Client: My target is a UspA domain-containing protein: MAFKTLFLAHAPDADKEKHRSVIETKMYRLFSVVVKNQEEALEVCSDFVKKENIDSILLCPGFTNNDVGEIARSAGKNVAVSVARGDGPSSKVSLEARKREGYLSKRTKD

The starting binder is this nanobody: QVQLQESGGGLVQAGGSLRLSCAASGITLSDYNSAWYRQTPGKQRERIAIIFLTGLIRYVDSVKGRFTISRDDAKNTMYLQMNSLIPEDTAVYYCNLGFSTYLEIESFWGRGTQVTVSS

The predicted pose of the binder on its target:
Amino acid sequence: MAFKTLFLAHAPDADKEKHRSVIETKMYRLFSVVVKNQEEALEVCSDFVKKENIDSILLCPGFTNNDVGEIARSAGKNVAVSVARGDGPSSKVSLEARKREGYLSKRTKD
Amino acid sequence: QVQLQESGGGLVQAGGSLRLSCAASGITLSDYNSAWYRQTPGKQRERIAIIFLTGLIRYVDSVKGRFTISRDDAKNTMYLQMNSLIPEDTAVYYCNLGFSTYLEIESFWGRGTQVTVSS
Repeated sequence: MAFKTLFLAHAPDADKEKHRSVIETKMYRLFSVVVKNQEEALEVCSDFVKKENIDSILLCPGFTNNDVGEIARSAGKNVAVSVARGDGPSSKVSLEARKREGYLSKRTKD
Repeated sequence: QVQLQESGGGLVQAGGSLRLSCAASGITLSDYNSAWYRQTPGKQRERIAIIFLTGLIRYVDSVKGRFTISRDDAKNTMYLQMNSLIPEDTAVYYCNLGFSTYLEIESFWGRGTQVTVSS
């Protein structure tokens, strides 16, 4: 009996079966999964909504408005969906860091 | 004991249609993601269609508009309707039931059925 959140983030080299964790308190359960693309995100959401009965999904800024909409429609009316958004200057900093690490050269699978 | 049995494969001319079936016993289809995969020699299995646990249906681009996945819960059977077949669709087709969460990972496979599309 806990409030349950699924957090999703992207990485181009993610393996959704390996790159996952859980943090628990008596009242809260936070699942985290790193996914490669939107198809994997939909699969993870489907599994956790149905098998873990999660109450909310939290999405990193890399999810587009269309991606968020697909997840929300798939998850149904009883699962909250929230997405983190940054401002313009902060997004520039993040973009430069991702360019430095080669993220953009691996984003072709969508 | 869980068993998945594919049927409906065979030889068909290009442009033709086939309907694959996957009958499940010892397991309830609606408790799992229901998927079809295919494999050609020397390549990894490719998931081509899935019904997610939430009911969302997804296809790979190469089969969109030609293939339709469906499920009959009363018969505990899933299907793949394959229309407008082309030689590139030649493969062994497998049904799969599975899900993966933090606490549980389950995956069950059928034996496979050969589909051969002649030109």

How does it sit?

Consultant: Every structure and outcome here is a computed prediction, unconfirmed by experiment. Numbering runs sequentially along each chain.

The binder's CDR2 loop lies against a helical face of the target around L42, S46 and K50. Binder R58 and framework R47 form salt bridges with nearby glutamates, while CDR1 hydrogen-bonds to target D47 and K51. CDR3 reaches across target F48 to the strand residues R20, V22 and F31.

Client: What happens with the binder changes D31→E in CDR1 and F99→I in CDR3?

Consultant: Both original residues touch target K51, D31 through a backbone hydrogen bond and F99 by packing. The variant ranks worse. E31 adds a salt bridge to K51 and I99 meets target D47 and K51, so the local contacts don't explain the drop.

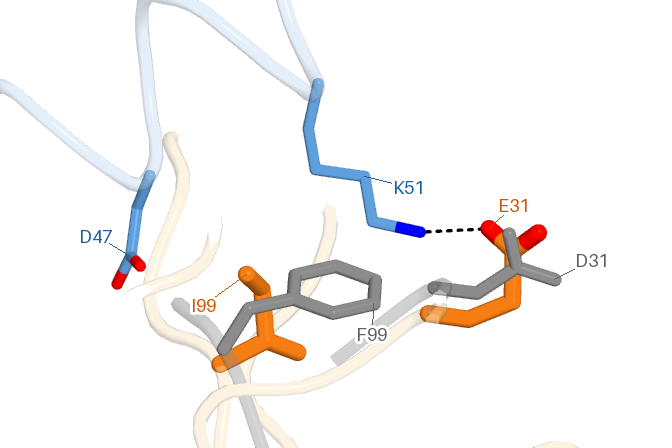
D31→E and F99→I near target D47 and K51, with old side chains gray, new ones orange and target residues blue. Dashes in these pictures mark polar contacts in a single prediction; only those that persist from model to model count as bonds in the text.

Client: And L53→R, in CDR2?

Consultant: L53 rests against target K50 and K51, with a backbone hydrogen bond to S46. This is computed to be highly unfavorable. No reliable pose emerges, perhaps because the lysines repel arginine.

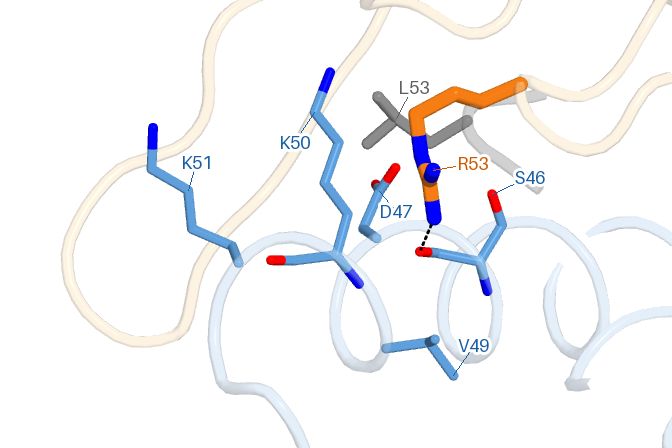
L53→R beside target S46, K50 and K51.

Client: What about S100→N with Y102→S in CDR3?

Consultant: S100 hydrogen-bonds to target E17, R20 and D47, and Y102 covers target S21, V22, F31 and F48. The pair is predicted to diminish binding. N100 loses the E17 bond and S102 reaches only F31. Lost hydrophobic packing may contribute, though neither change is isolated.

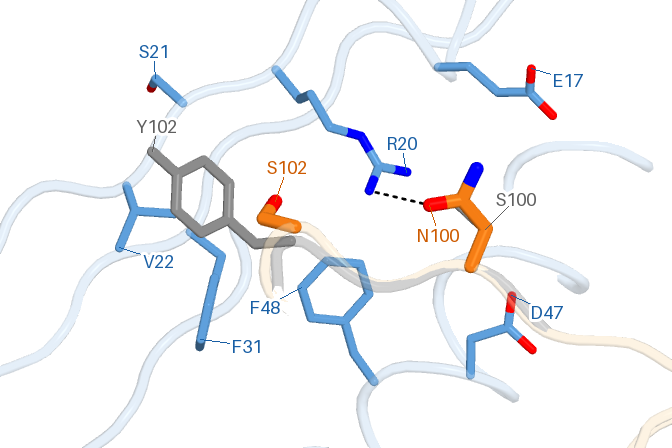
S100→N and Y102→S near target E17, R20, F31 and F48.

Client: Suppose we combine L56→M in CDR2 and G98→R in CDR3.

Consultant: L56 touches target L42, while G98 has no stable contact. This ranks better and becomes the working design. M56 spans target L42 and S74, and R98 grazes target E43. Methionine's flexible reach may help, but either change could be responsible.

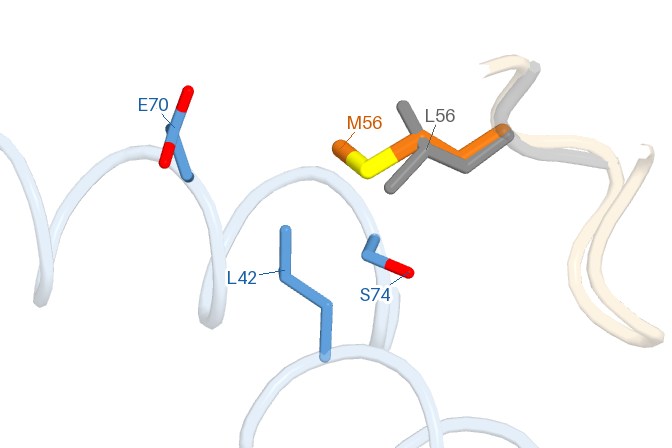
L56→M with target L42, E70 and S74.

Client: From there, R58→N and S100→Y?

Consultant: R58 pairs with target E39 and E70 and leans on L42; S100 contacts target E17, R20 and D47. The result ranks far worse. N58 only brushes L42, while Y100 lies against target K16 and E17 without the R20 bond. Lost salt bridges and added bulk are both plausible costs.

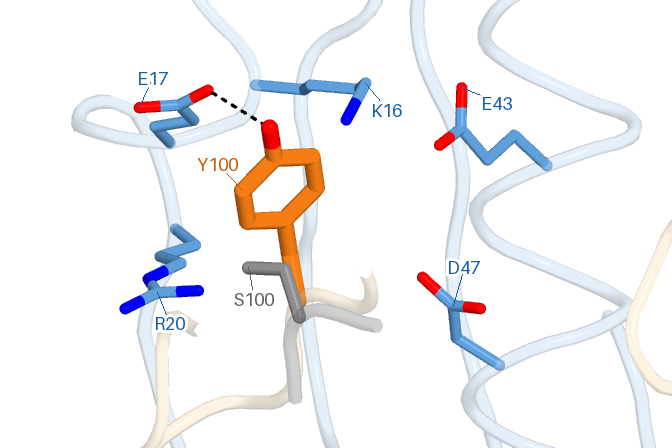
S100→Y near target K16, E17 and R20.

Client: How does F52→L fare alone?

Consultant: This CDR2 phenylalanine sits against target L42, E43 and S46. Leucine is predicted to boost binding greatly, and joins the working design. It keeps those contacts, while binder L53, T54 and M56 gain contacts with target D47, S74 and E70, respectively. The smaller side chain probably lets the loop settle more snugly.

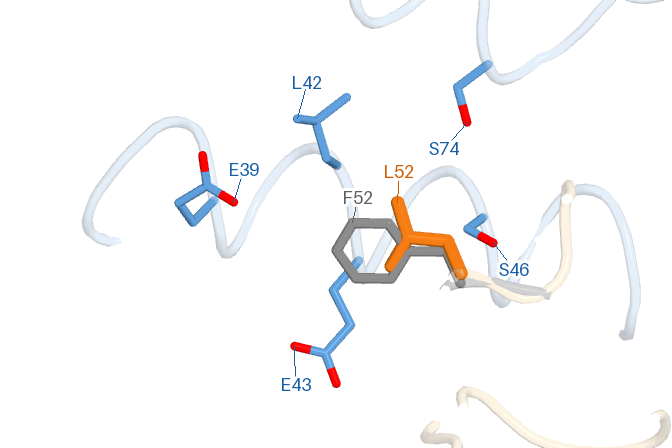
F52→L against target L42, E43 and S46.

Client: What do L53→F and R58→K do?

Consultant: L53 now touches target D47, K50 and K51, and R58 bridges target E39 and E70. Together the changes are computed to be strongly unfavorable. F53 keeps its contacts, but neighboring T54 loses several, and K58 forms neither salt bridge. The ring may displace the loop, and lysine may lack the reach of arginine's broad, charged tip.

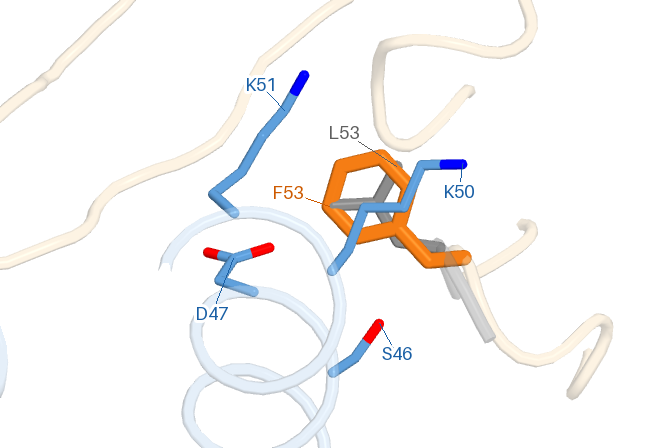
L53→F beside target D47, K50 and K51.

Client: And L53→G with Y102→I?

Consultant: L53 lies along the target helix, and Y102 on target S21, V22 and F31. This variant ranks far worse. G53 retains only the backbone bond to target S46, whereas I102 adds target R20 and F48. That suggests the missing leucine is the cost.

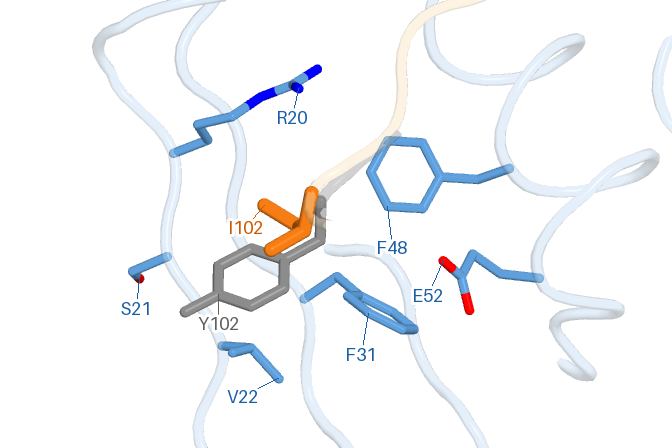
Y102→I near target R20, V22, F31 and F48.

Client: How about L53→Q plus I105→D in CDR3?

Consultant: L53 meets target D47, K50 and K51; I105 touches E17 in a target loop. The combination is predicted to diminish binding sharply. Q53 hydrogen-bonds to D47 but leaves K51, binder T54 loses contacts, and D105 puts a negative charge beside E17. Looser packing and repulsion could both matter.

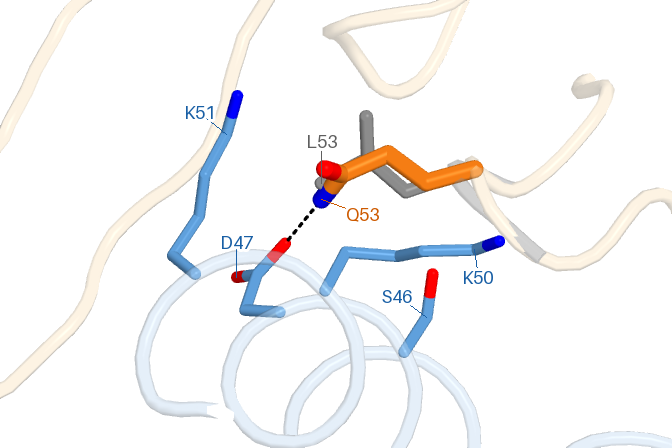
L53→Q with target S46, D47, K50 and K51.

Client: What does Y102→I do by itself?

Consultant: Y102 covers target S21, V22 and F31. The ranking is about level, so tyrosine stays. I102 touches target R20, F31 and F48, apparently an even trade. This supports blaming glycine in the L53→G pairing.

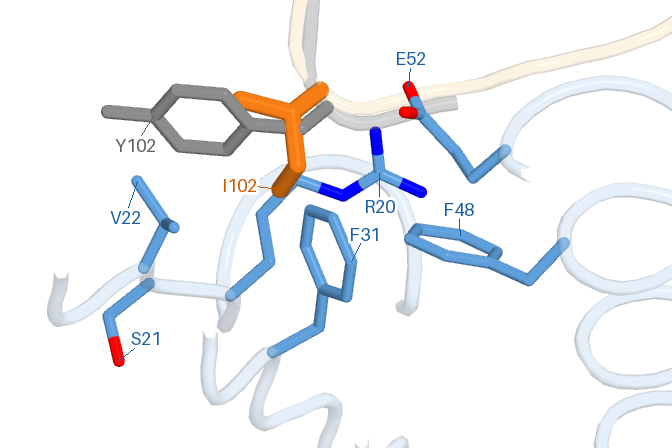
Y102→I among target R20, S21, V22, F31 and F48.

Client: And S100→K?

Consultant: S100 sits against target E17 and hydrogen-bonds to R20 and D47. Lysine is computed to be very unfavorable. It bonds to the E17 backbone but loses the R20 bond and brings positive charge close to that arginine, a likely source of repulsion.

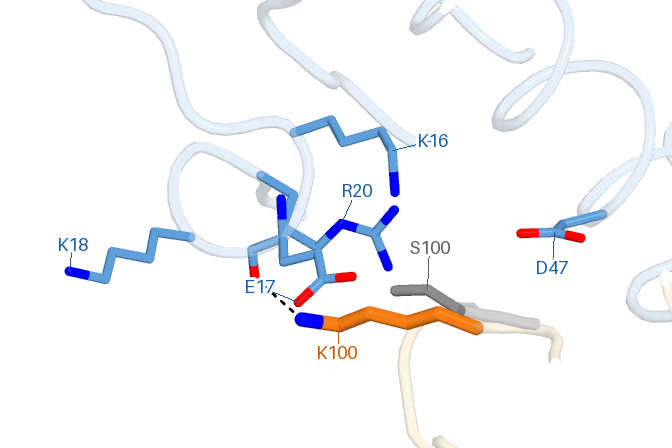
S100→K near target E17, R20 and D47.

Client: What if we pair L52→F with T54→S?

Consultant: L52 contacts target L42, E43 and S46. T54 hydrogen-bonds to target S46 and S74 and nestles against V49 and K50. This ranks worse. S54 loses the V49 and K50 packing, F52 leaves S46, and binder R58 loses its bridge to target E39. Restoring the ring probably hurts, and losing threonine's methyl group may too.

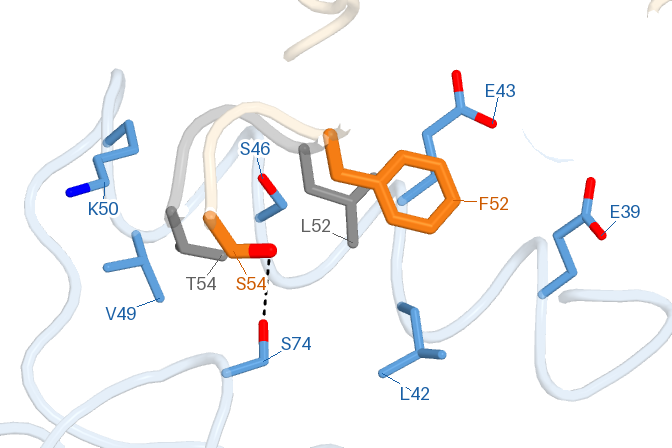
L52→F and T54→S near target L42, S46, V49 and S74.

Client: What comes of L53→F with Y102→E?

Consultant: L53 rests on the target's helical lysines, and Y102 on its strands. The variant ranks far worse, with no dependable pose to inspect. Crowding at binder position 53 and a charge on a hydrophobic patch are only possibilities.

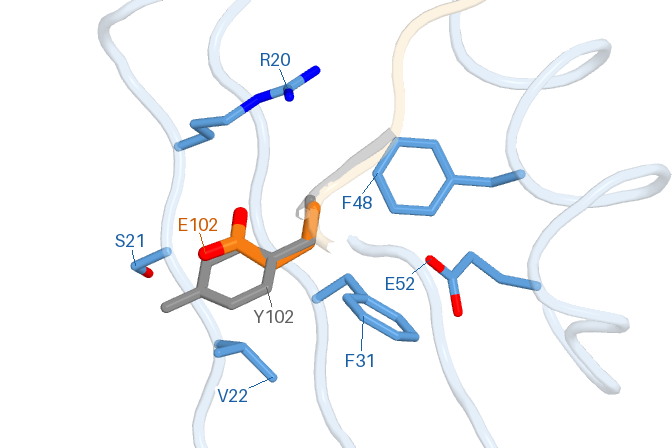
Y102→E near target V22, F31 and F48.

Client: And R98→I alone?

Consultant: R98 lies near target K16, a like charge. Replacing it is predicted to diminish binding greatly. I98 makes no lasting contact, so the contacts don't explain this. An effect on CDR3's shape is conceivable.

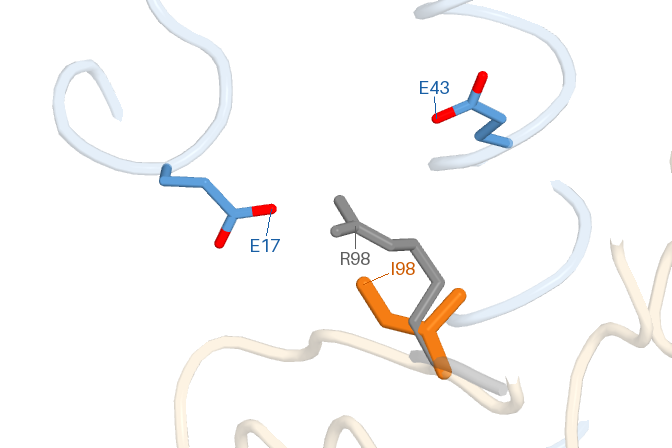
R98→I with target E17 and E43.

Client: What about S100→A, L103→I and I105→M, all in CDR3?

Consultant: S100 contacts target E17, R20 and D47, L103 skims target E52, and I105 touches E17. Predicted binding is essentially unchanged, and none is kept. A100 retains the backbone bond to D47, I103 has no stable contact, and M105 meets E17 and R20. Serine's hydroxyl seems dispensable, unless methionine compensates.

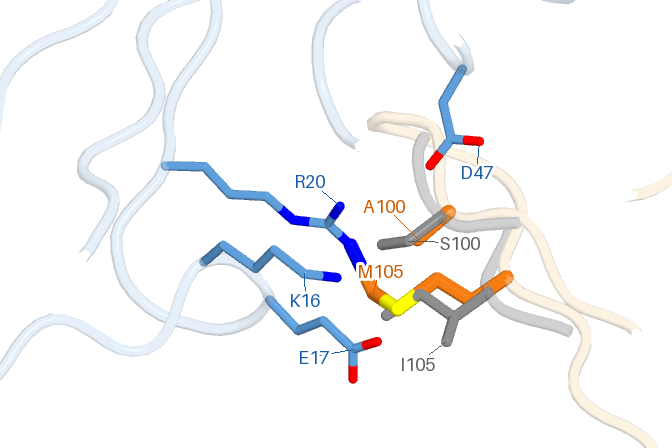
S100→A and I105→M near target E17, R20 and D47.

Client: How do N33→K in CDR1, L52→V and S100→Y fare?

Consultant: N33 hydrogen-bonds to target D47, L52 meets target L42, E43 and S46, and S100 bonds to target R20. The set is computed to be highly unfavorable. K33 gains a salt bridge to D47, but V52 reaches only S46 and Y100 loses the R20 bond. Valine may be too short, or tyrosine too large.

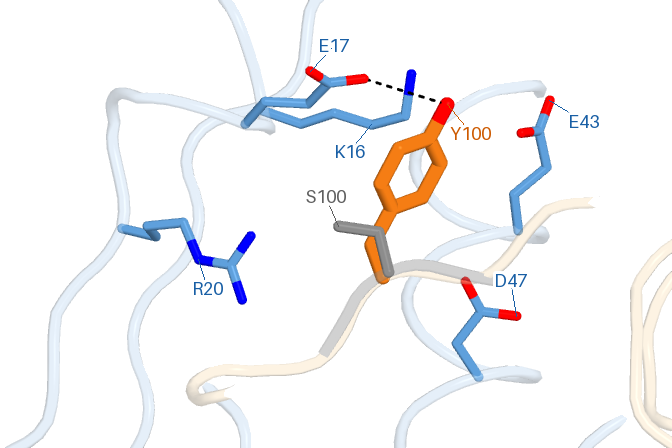
S100→Y beside target K16, E17, R20 and D47.

Client: And M56→S, S100→R and I105→Y?

Consultant: M56 now spans target L42, E70, R73 and S74, while S100 and I105 both touch target E17. This ranks far worse. S56 barely reaches S74, and Y105 finds no steady partner. R100 pairs with E17 but sits near target R20. Lost packing and repulsion plausibly outweigh the new salt bridge.

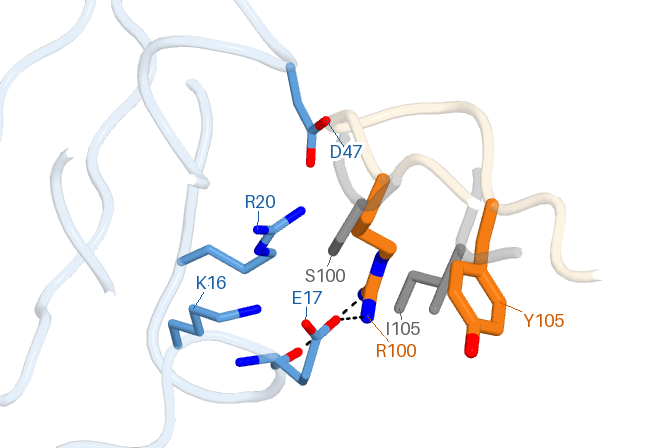
S100→R and I105→Y near target E17 and R20.

Client: What about G55→D in CDR2, with Y102→I and I105→R?

Consultant: G55 has no stable contact, Y102 covers target S21, V22 and F31, and I105 touches target E17. The trio is computed to be favorable and enters the working design. R105 forms a salt bridge with E17, I102 meets target R20, V22, F31 and F48, and D55 has no steady partner. Since Y102→I alone is neutral, the bridge is a likely contributor, though an indirect effect of D55 remains possible.

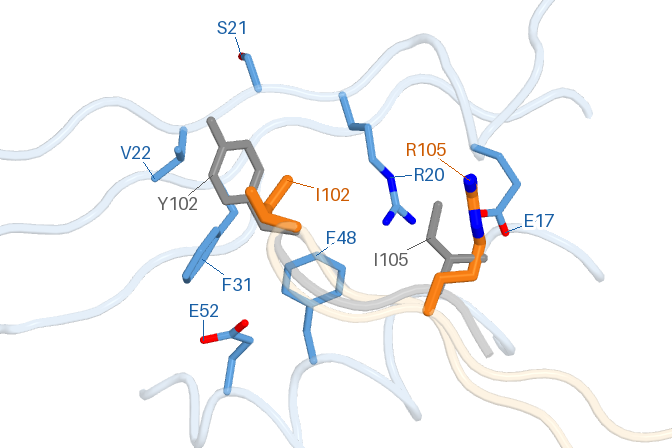
Y102→I and I105→R with target E17, V22, F31 and F48.

Client: And I102→L?

Consultant: I102 lies on target R20, V22, F31 and F48. Leucine ranks about the same, so isoleucine stays. L102 trades target F48 for S21, suggesting that this patch accepts several hydrophobic shapes.

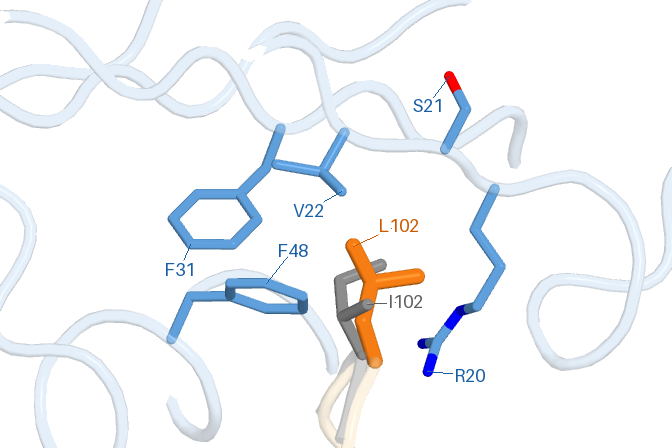
I102→L near target S21, V22, F31 and F48.

Client: Which design is best overall?

Consultant: The one carrying F52→L, G55→D, L56→M, G98→R, Y102→I and I105→R. It ranks far better than the start and has a confidently predicted interface: QVQLQESGGGLVQAGGSLRLSCAASGITLSDYNSAWYRQTPGKQRERIAIILLTDMIRYVDSVKGRFTISRDDAKNTMYLQMNSLIPEDTAVYYCNLRFSTILERESFWGRGTQVTVSS

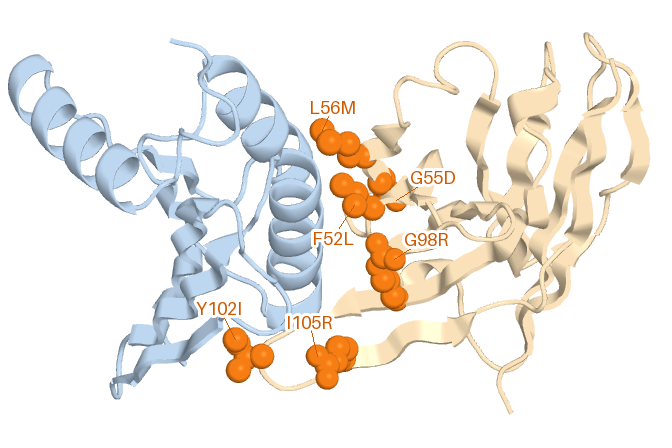
The final complex, with the target pale blue, the binder pale orange and side chains that differ from the start as orange spheres.

Client: So what does this target want from a binder?

Consultant: The predictions favor a CDR2 fitted closely to the target's helices: leucine at binder positions 52 and 53, threonine at 54 for packing and hydrogen bonds, and a long hydrophobic side chain at 56. Binder R47 and R58 pair with the acidic patch of target E39, E43 and E70, while binder N33 hydrogen-bonds to the helix.

In CDR3, they favor a small residue at 100, a sizable hydrophobic one at 102, and arginine at 98, for unclear reasons. Arginine at 105 appears to suit target E17. The preferences at 54, 56, 58 and 105 rest on combined changes, so they are less certain.

Avoid phenylalanine at binder position 52, replacing L53 or R58, and small polar or acidic residues at 102. Keep positive side chains away from target K50, K51 and R20, and negative ones away from target E17.